A helical minibinder against phenol hydroxylase P5 protein

The landmark of this site on the phenol hydroxylase P5 protein from Micromonospora is a phenylalanine, whose ring offers a hydrophobic surface among several acidic side chains. Every structure and binding effect described here is a model prediction, and none is an experimental finding.

The target sequence is: MRGVDLAATWAVTVAGIDRAADHFWCTLADRMPTLLPERDAPLFLAALGWLATGDDDRAGRAALLTVLGRAWRDCHLGPHHQALVGDALVATVARHTRPRWTSALAAGWDSAARRALTAVRQAAERVGDGHAWWPVEVLDHDRPAEGVAILTVRPWRRLPFRPGQAVPVSVPGLPGRWRWYSPANAPRADGTIELHVRAAGAVSRVLVERVRPGGRLWLGPPRGAGLTLAPDSSADLLLAAGGTGLAPLRALVEQVAAAPAGRRVTLVSGVRAFADLYDPVSLDKLQVAHDWLTVVPAFSHDAHAEPAERGDALTVALRHHRPGQHVYACGPPAMVAGARLRLRAAGVPAAHIHLPDGCER

The starting binder, 74 residues long, is: SNEELKRGIDAAAATLNDIAANVVSTGGSDADKAEVATQYKILAYARELFRDGYPEPSQKNLNRLIRRMAPFLQ

Structure prediction before any mutation:
């Protein structure tokens, strides 16, 4: 028989997420009274339901697994809890789906819950110990270009990220929906994090269009090794940023600023046209402060651009490439997908090419 | 000199205001309006660079912005 519509039953359940979460945790408390993540209870259930229904793309699924894997460990859950958590999820959906609940829906949800929680347990083995999420306050929200926002947020406690990593972000009104964003700064003494967001999907549109200072967001555990600097290396850097891919690469510049070690850095910031530049004053301040830094804009669709600045970010960056440089590239999925081949074809050794991990794109 | 640069930026702003007013009054195309908006953005960045002072890198960027504006203002 054809698959059952798990998405429709989840949509009904998640529409009443607070009530669903109350039921979910009460069910678990009766069977596992020492097992209650009482803080932000709706986030766990919501993330689990979205994972089970398979509604997210690959990057969104990776964010769900990262957050849920950390929550699994933080709640001290083991293999013997899987069936109990799965049963609680299915019971919660069944309660919110009556009288339309059928044996076919029950079987479909049982299978989906088992697959989802098996994936969560596997993710828990990889993510290590730590908090599943950080509530953050929005301190500032700036819209310097069409469809782009720069947010400054402060976690209630320090979020231990490395420059080049990404964090999952969740917004009010879209519970359990997580999307990846890279901090645009190196870790600061005041704990603040700057996020660059281009409006594209549901989460990013809320971040750009509805979020205001004083609001709350949630950040998840930092992940990604593809754009972090190698320890004990002082190689010169060539950083090629497309659009908001500037964020993690600017964070690398700030990391180098803390310990320059004689390296030189060239940062290419690529956008379509001059009107799309969103962070030029910040980059100029960095360049003024550091004689080892050169910043070059790239314009792929600007007839008034100077010849040296014409082209996409990788085209302009390759004009500056010198043997020995390590190349870091970040940008829209299409840019990243083609970057390795383009850089290899231009003679950049494979060991010198650094790109985002696939899960945080 | 700083006073020369300030006068140049202020003169560019005045010329841009006149051009923008003409685009509005003549019902200019969407492309004309978009270029006016781009020029105001260039001017705003030039003013921010000027306020921060201009050690050599800042001066290079300010000169780039001025070169970008010049054809439109003439």
């Amino acid at each position: 028989m054809r698959g059952v519509d798990l998405a429709a039953t989840w949509a009904v359940t998640v529409a009443g997420i607070d009530r669903a979460a109350d039921h979910f945790w009460c069910t678990l408390a009766d069977r596992m009274p020492t097992l209650l993540p009482e803080r932000d209870a709706p986030l766990f259930l919501a993330a689990l339901g979205w994972l089970a229904t398979g509604d997210d793309d690959r990057a969104g699924r990776a964010a769900l697994l990262t957050v849920l894997g950390r929550a699994w460990r933080d709640c001290h859950l083991g293999p013997h809890h899987q069936a109990l958590v799965g049963d609680a999820l299915v019971a919660t959906v069944a309660r919110h789906t009556r009288p339309r609940w059928t044996s076919a829906l029950a079987a479909g949800w049982d299978s989906a819950a088992r697959r989802a929680l098996t994936a969560v347990r596997q993710a828990a083995e990889r993510v290590g110990d730590g908090h599943a999420w950080w509530p953050v306050e929005v301190l500032d929200h700036d819209r310097p270009a069409e469809g782009v926002a720069i947010l400054t947020v402060r976690p209630w406690r320090r979020l231990p990220f490395r420059p080049g990593q990404a964090v999952p972000v969740s917004v009010p009104g879209l519970p359990g929906r997580w999307r990846w964003y890279s901090p645009a700064n190196a870790p600061r003494a005041d704990g603040t994090i700057e996020l660059h967001v281009r409006a594209a999907g549901a989460v990013s549109r809320v971040l750009v269009e509805r979020v205001r200072p004083g609001g709350r967001l949630w950040l998840g555990p930092p992940r990604g090794a593809g754009l972090t600097l190698a320890p004990d290396s002082s190689a010169d850097l060539l950083l090629a940023a497309g659009g908001t891919g500037l964020a993690p690469l600017r964070a690398l510049v700030e990391q180098v600023a803390a310990a320059p070690a004689g390296r030189r850095v060239t940062l290419v910031s690529g956008v379509r046209a001059f009107a799309d530049l969103y962070d030029p004053v910040s980059l100029d301040k960095l360049q003024v402060a550091h004689d080892w830094l050169t910043v070059v804009p790239a314009f792929s669709h600007d007839a008034h651009a100077e010849p040296a600045e014409r082209g996409d970010a990788l085209t302009v960056a390759l004009r500056h490439h010198r043997p020995g440089q390590h190349v870091y590239a970040c940008g829209p999925p299409a840019m990243v997908a083609g970057a390795r081949l383009r850089l290899r074809a231009a003679g950049v050794p494979a060991a010198h090419i650094h790109l985002p991990d696939g899960c945080e794109r | 000199s700083n006073e020369e640069l300030k006068r140049g930026i202020d003169a560019a702003a005045a010329t841009l205001n006149d051009i923008a007013a003409n685009v509005v009054s003549t019902g200019g195309s969407d492309a004309d309006k978009a270029e006016v908006a781009t020029q105001y953005k260039i001017l705003a960045y030039a003013r921010e660079l000027f306020r921060d002072g201009y050690p050599e890198p800042s001066q290079k960027n300010l000169n780039r912005l001025i070169r970008r504006m010049a054809p439109f203002l003439q």

The binder's second and third helices surround that ring, target Phe274, with Thr38, Ile42, Tyr45, Leu65 and Arg68. Binder Ser58 and Asn61 hydrogen-bond to target Asp284, while binder Arg64, Arg67 and Arg68 form salt bridges with target Glu309, Glu306 and Asp302, respectively. Each variant is built on and compared with the template, meaning the best design so far. Edits always refer to the binder.

For T38N, Y45F and P71L together, the predicted outcome is a large gain of affinity. In helix 2, Asn38 keeps threonine's packing on target Phe274 and adds hydrogen bonds to Asp302 and the backbone of Phe274 and Ala275. Phe45 gives up tyrosine's bond to the target's Leu277 backbone, but adds Val281 to its packing on Phe274 and Pro280. Leu71, in helix 3, only grazes target His304. Elsewhere, binder Tyr54 bonds to Asp284, and binder Glu35 settles against His304, near Asp302. Credit cannot be divided here, and all three edits enter the template.

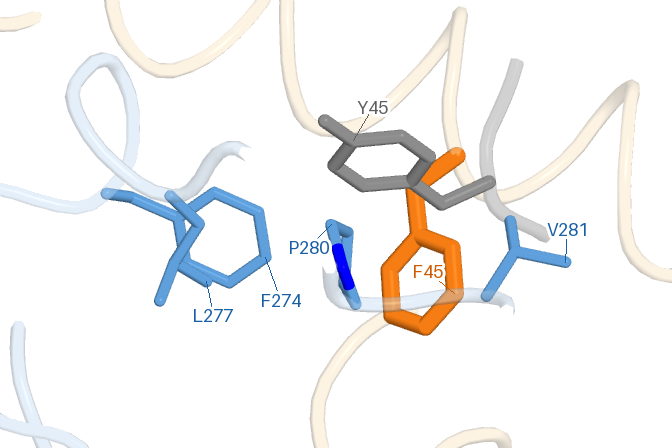
Y45F beside target Phe274, Leu277, Pro280 and Val281, with the old side chain gray, the new one orange and target residues blue. Throughout, dashed lines are the polar contacts of just the one model drawn; a bond that most other predictions lack is treated as absent in the text.

The binder bearing I9V, N22D and L73T underperforms the template in the predictions. None of these positions, two in helix 1 and one in helix 3, holds a steady target contact before or after. Binder Leu65 does lose its packing on target Phe274, perhaps through a shift in the helices, but the route is unclear. The template stays.

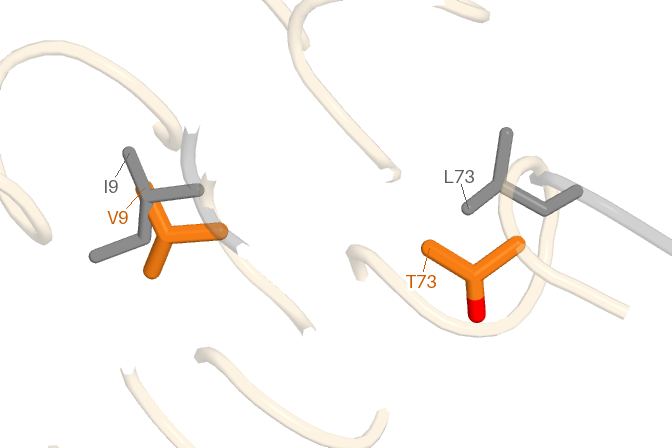
I9V and L73T, with no target residue near enough to draw.

The short version for L49Y, Y54H and R64H: likely much worse binding. In the template, Leu49 of helix 2 packs on target Asp284, loop residue Tyr54 bonds to it and lies on Val281 and Lys285, and Arg64 of helix 3 touches Phe274 and Pro297 while pairing with Glu309. The variant cannot be placed reliably, so its contacts are unknown. Shorter, mostly neutral histidines may replace those interactions poorly, or Tyr49 may be too bulky. All three are dropped.

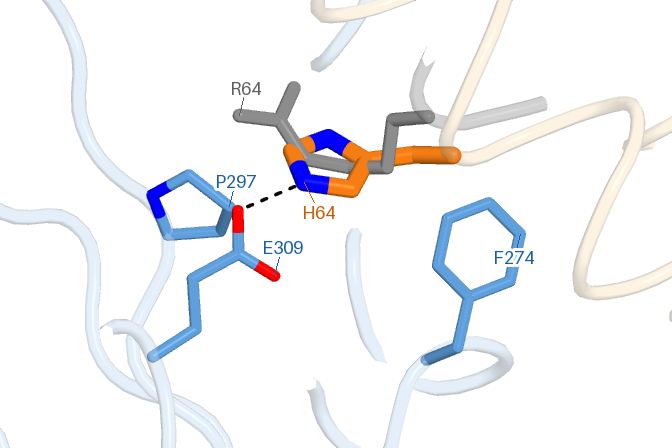
R64H with target Phe274, Pro297 and Glu309.

Should N22D, D32E and I42A be adopted, the target is expected to be held much more weakly. Positions 22 and 32 have no steady target contact in either form. Ala42 still touches target Phe274, but binder Phe45 and Arg64 both lose that ring, although Arg64 gains packing on Glu309. Isoleucine's bulk plausibly supports this hydrophobic cluster, though the edit is not tested alone. The template is kept.

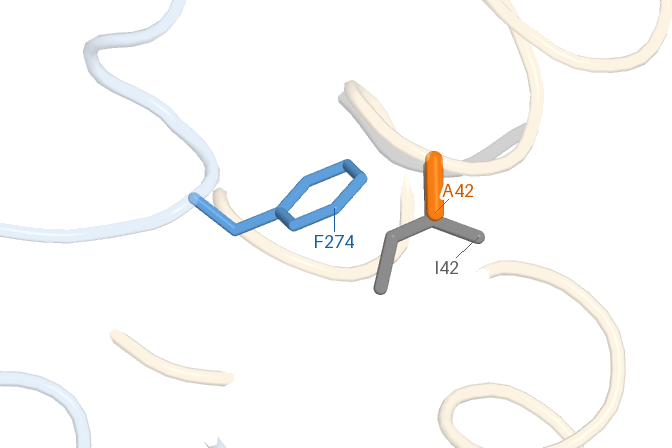
I42A next to target Phe274.

For E35T, the prediction is a large loss of affinity. Glu35, in helix 2, packs on target His304 and sits close to Asp302, so removing its charge might seem helpful. Yet the threonine variant has no dependable binding pose and is discarded. A short, branched side chain may fail to reach the histidine, and it also suits a helix less well.

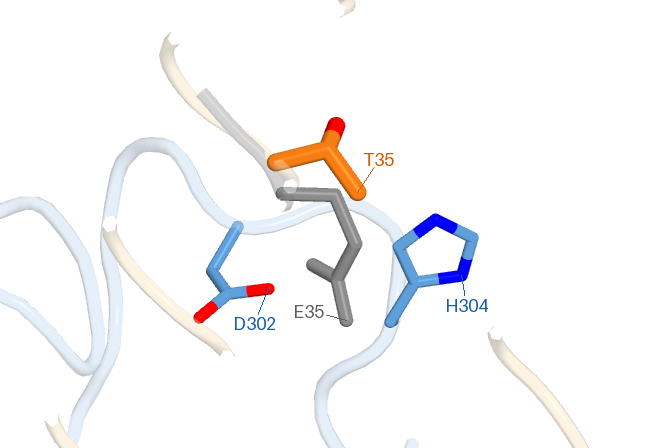
E35T laid onto the template's pose, with target Asp302 and His304.

The binder bearing Q39N is predicted to fall far below the template. Gln39, in helix 2, has no steady target contact, yet shortening it leaves the complex without a convincing arrangement. The contacts do not explain this, though asparagine's weaker helix preference could matter right beside Asn38. Glutamine stays.

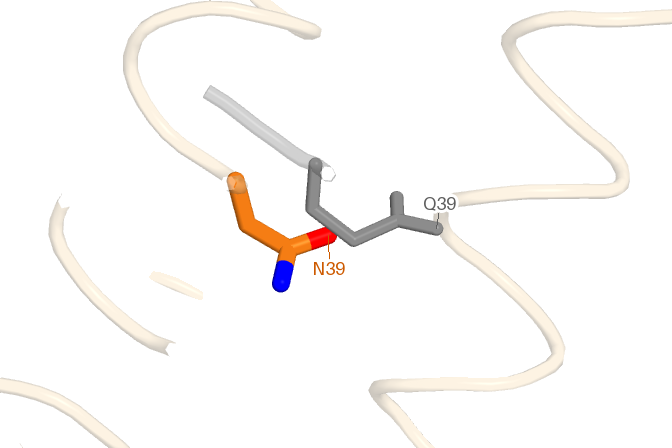
Q39N, with no target residue close enough to show.

In brief, N38S, I42A and R64Y probably make binding much worse. All three positions touch target Phe274 in the template, where Asn38 also supplies hydrogen bonds and Arg64 the salt bridge to Glu309. Serine has less reach, alanine less surface and tyrosine no positive charge. With no trustworthy pose, none can be singled out, and the set is rejected.

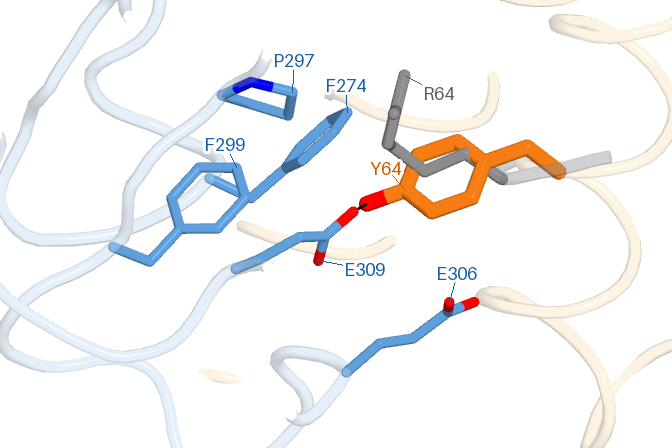
R64Y among target Phe274, Pro297, Phe299, Glu306 and Glu309.

With A11R, V24E and K60S adopted, the target should be held more tightly, according to the model. Positions 11 and 24, in helix 1, remain without steady target contacts. In helix 3, Lys60 only brushes target Gln287 and Thr294, whereas Ser60 hydrogen-bonds to Gln287, so a compact hydroxyl may suit this edge better than a long, mobile amine. Binder Glu35 also gains a bond to His304, and Arg64 packs on Glu309. This variant becomes the template.

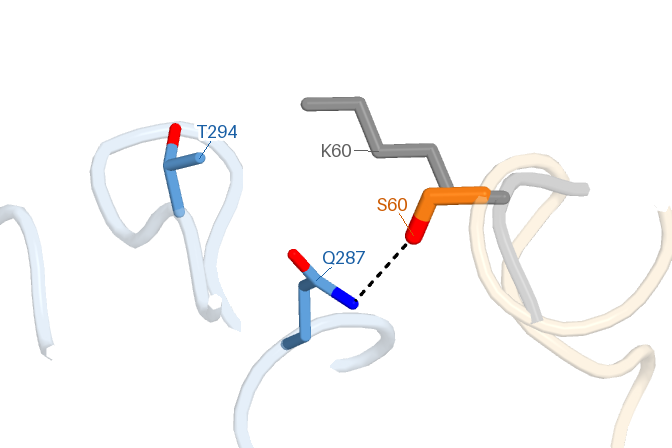
K60S with target Gln287 and Thr294.

For the reversion R11A, the predicted outcome is essentially unchanged affinity. Neither side chain engages the target steadily. The preceding gain therefore probably comes from K60S, V24E or both. The template retains Arg11.

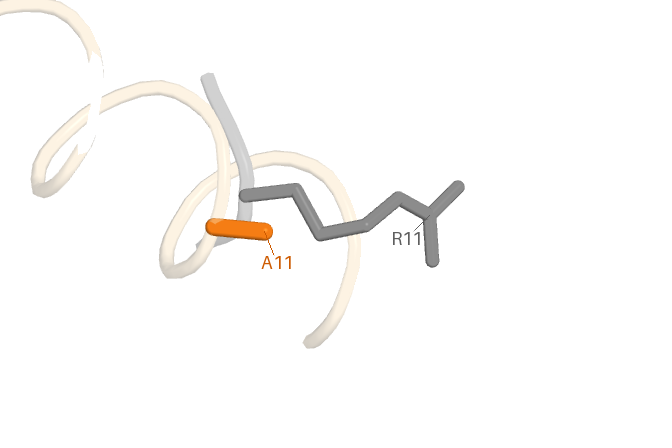
R11A, with no target residue within drawing range.

The binder bearing F45Y does far worse than the template in the computed comparison. Tyr45 keeps the packing on target Phe274, Pro280 and Val281 and adds a hydrogen bond to the Pro280 backbone, while binder Asn61 gains packing on Asp284. However, binder Glu35 loses its hold on target His304. The hydroxyl may seat helix 2 differently, at a cost the new bond does not repay. This single edit suggests that Y45F contributed to the first variant's gain, and Phe45 stays.

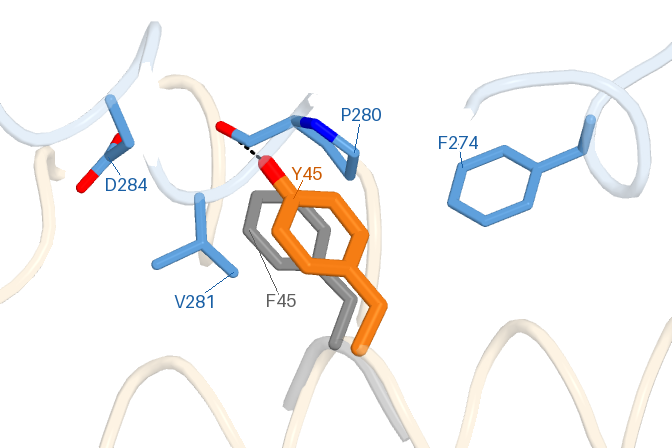
F45Y against target Phe274, Pro280, Val281 and Asp284.

The short version for E35D, R67A and R68K: binding is likely much worse. In the template, Glu35 bonds to target His304, Arg67 pairs with Glu306, and Arg68 pairs with Asp302 while packing on Phe274 and His304. The variant finds no reliable pose. Alanine cannot form a salt bridge, and the other two edits preserve charge but alter reach and shape, which may matter along this target loop. None is carried forward.

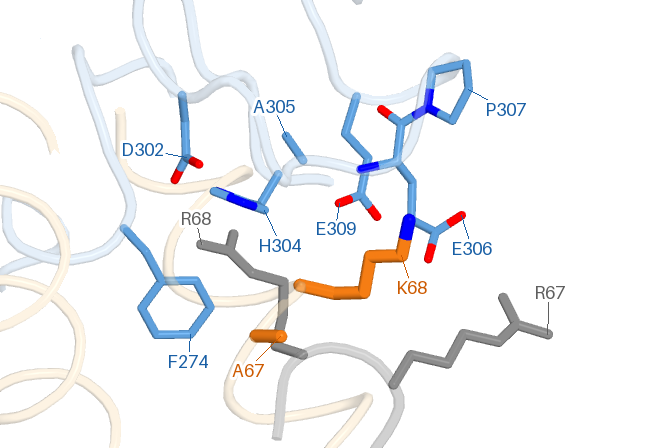
R68K and R67A laid onto the template's pose, with target Phe274, Asp302, His304, Glu306 and their neighbours.

Should G8L be adopted, the target is predicted to be held more tightly. Position 8, in helix 1, has no steady target contact as either residue, and the one new contact is a hydrogen bond from binder Arg67 to the target's His304 backbone. Leucine favors a helix much more than glycine does, so the benefit may come from a steadier binder. Leu8 joins the template.

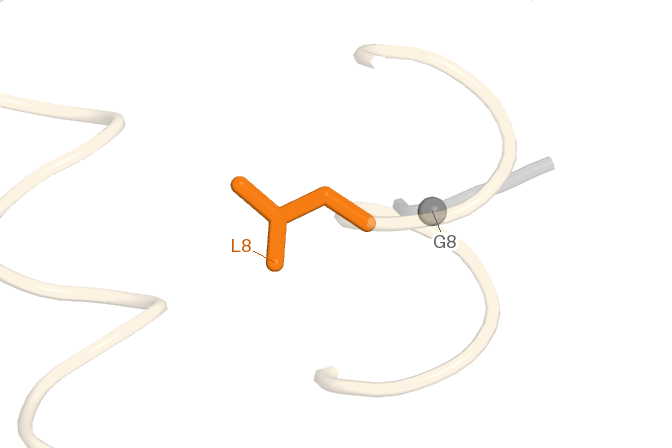
G8L, with no target residue near enough to appear.

For N38Y, S58A and N61D, the computed result is a large loss of affinity, and the variant is dropped. Tyrosine puts a bulky ring where Asn38 bonds to the target's backbone and Asp302. Alanine removes the hydroxyl from loop residue Ser58, which bonds to target Asp284 and Gln287, and aspartate replaces Asn61, another donor to Asp284, with a like charge. Any of these could explain why no credible pose emerges.

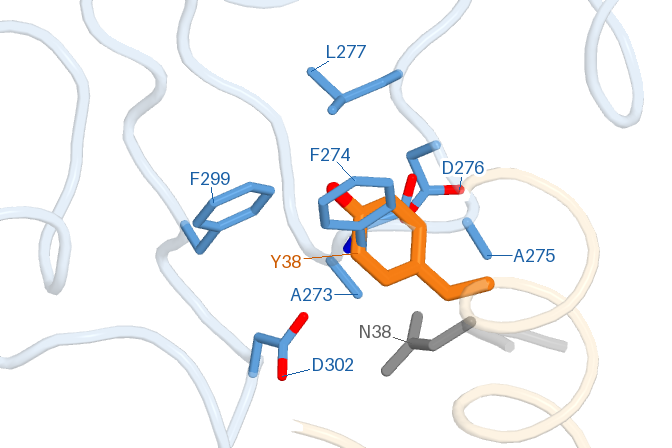
N38Y laid onto the template's pose, with target Phe274, Ala275, Asp302 and nearby residues.

The binder bearing K41R, Y54N and R68Q is predicted to underperform the template. Lys41, in helix 2, bonds to the backbone of target Pro144 and Leu277; arginine instead bonds to the Ala275 backbone and packs on Ala145. Asn54 bonds to target Lys285 but gives up Asp284 and Val281. Gln68 keeps Phe274 but loses His304 and the Asp302 salt bridge. Binder Glu35 and Asn38 lose contacts too. The scattered new contacts apparently do not compensate, and the template stands.

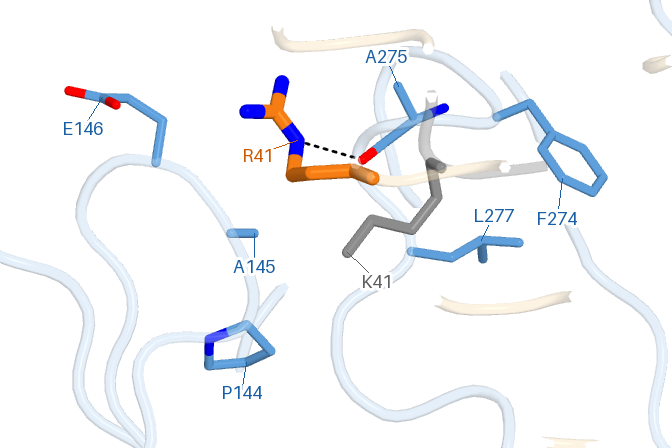
K41R with target Pro144, Ala145, Glu146, Phe274, Ala275 and Leu277.

Put briefly, L49R likely binds much worse. Leu49 packs on target Asp284, so an arginine might be expected to form a salt bridge, but the variant has no well-defined placement. A larger, more polar side chain may crowd the binder residues already bonded to that aspartate, a reading also compatible with the earlier variant containing Tyr49. Leucine is retained.

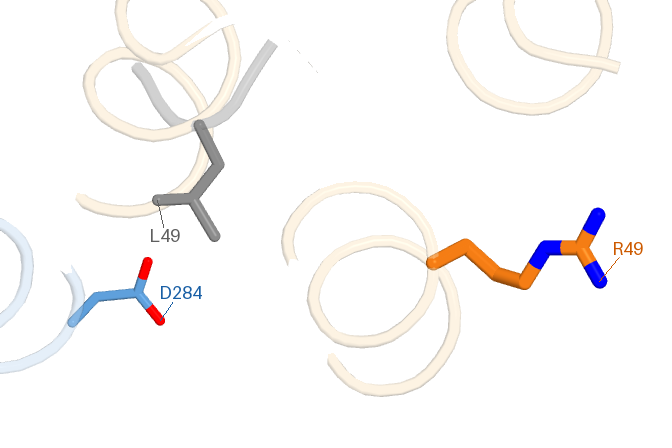
L49R laid onto the template's pose, beside target Asp284.

If E56D is adopted, the predicted hold on the target is much weaker. Loop residue Glu56 only skims target Val288, and Asp56 makes no steady contact. The larger changes lie elsewhere: binder Tyr54 loses Val281 and Asp284, and Asn38 loses its bond to Asp302. Binder Asp52 gains a salt bridge to Lys285, and Phe45 and Asn61 add contacts with Asp284, apparently without making up the loss. The shorter side chain may reshape the loop. Glu56 stays.

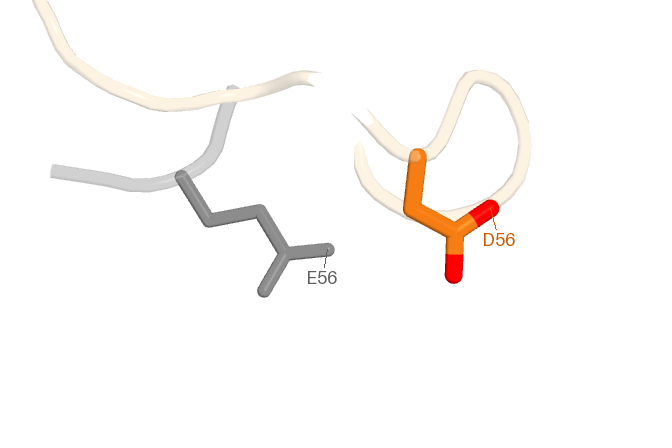
E56D, with the old binder laid onto the new pose and no target residue close enough to draw.

The best design overall is the template that takes in G8L, and it also carries A11R, V24E, T38N, Y45F, K60S and P71L. It has a confidently modelled interface and is predicted to bind far better than the starting design.

Its sequence is: SNEELKRLIDRAAATLNDIAANVESTGGSDADKAEVANQYKILAFARELFRDGYPEPSQSNLNRLIRRMALFLQ

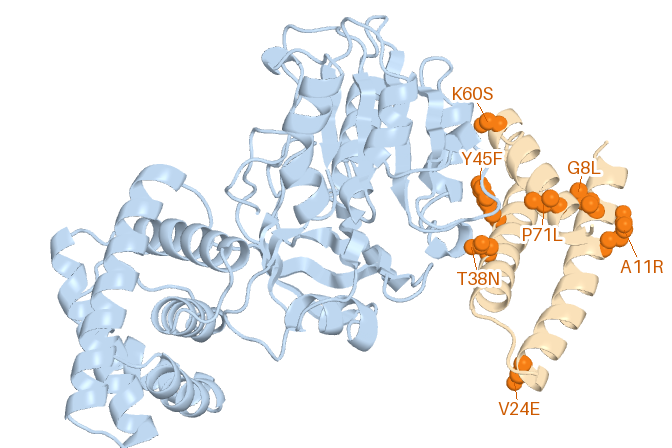
The final complex, with the target pale blue, the binder pale orange and side chains that differ from the start as orange spheres.

For this target, the predictions favor a hydrophobic collar around Phe274, built from binder Ile42, Leu65 and Phe45, the last without a hydroxyl. Beside it, Asn38 and Lys41 supply hydrogen bonds to the target's backbone. Target Asp284 is best served by neutral donors, binder Tyr54, Ser58 and Asn61, with leucine packing at 49, while Ser60 meets neighbouring Gln287. Along the target loop from Asp302 to Glu306, and at Glu309, the favored partners are arginines at binder positions 64, 67 and 68, with Glu35 reaching His304. Many of these preferences rest on grouped edits or contacts alone. Single edits give the clearest advice: avoid Thr35, Tyr45 and Arg49, prefer leucine to glycine at 8, and do not shorten Gln39 or Glu56, however little they touch the target.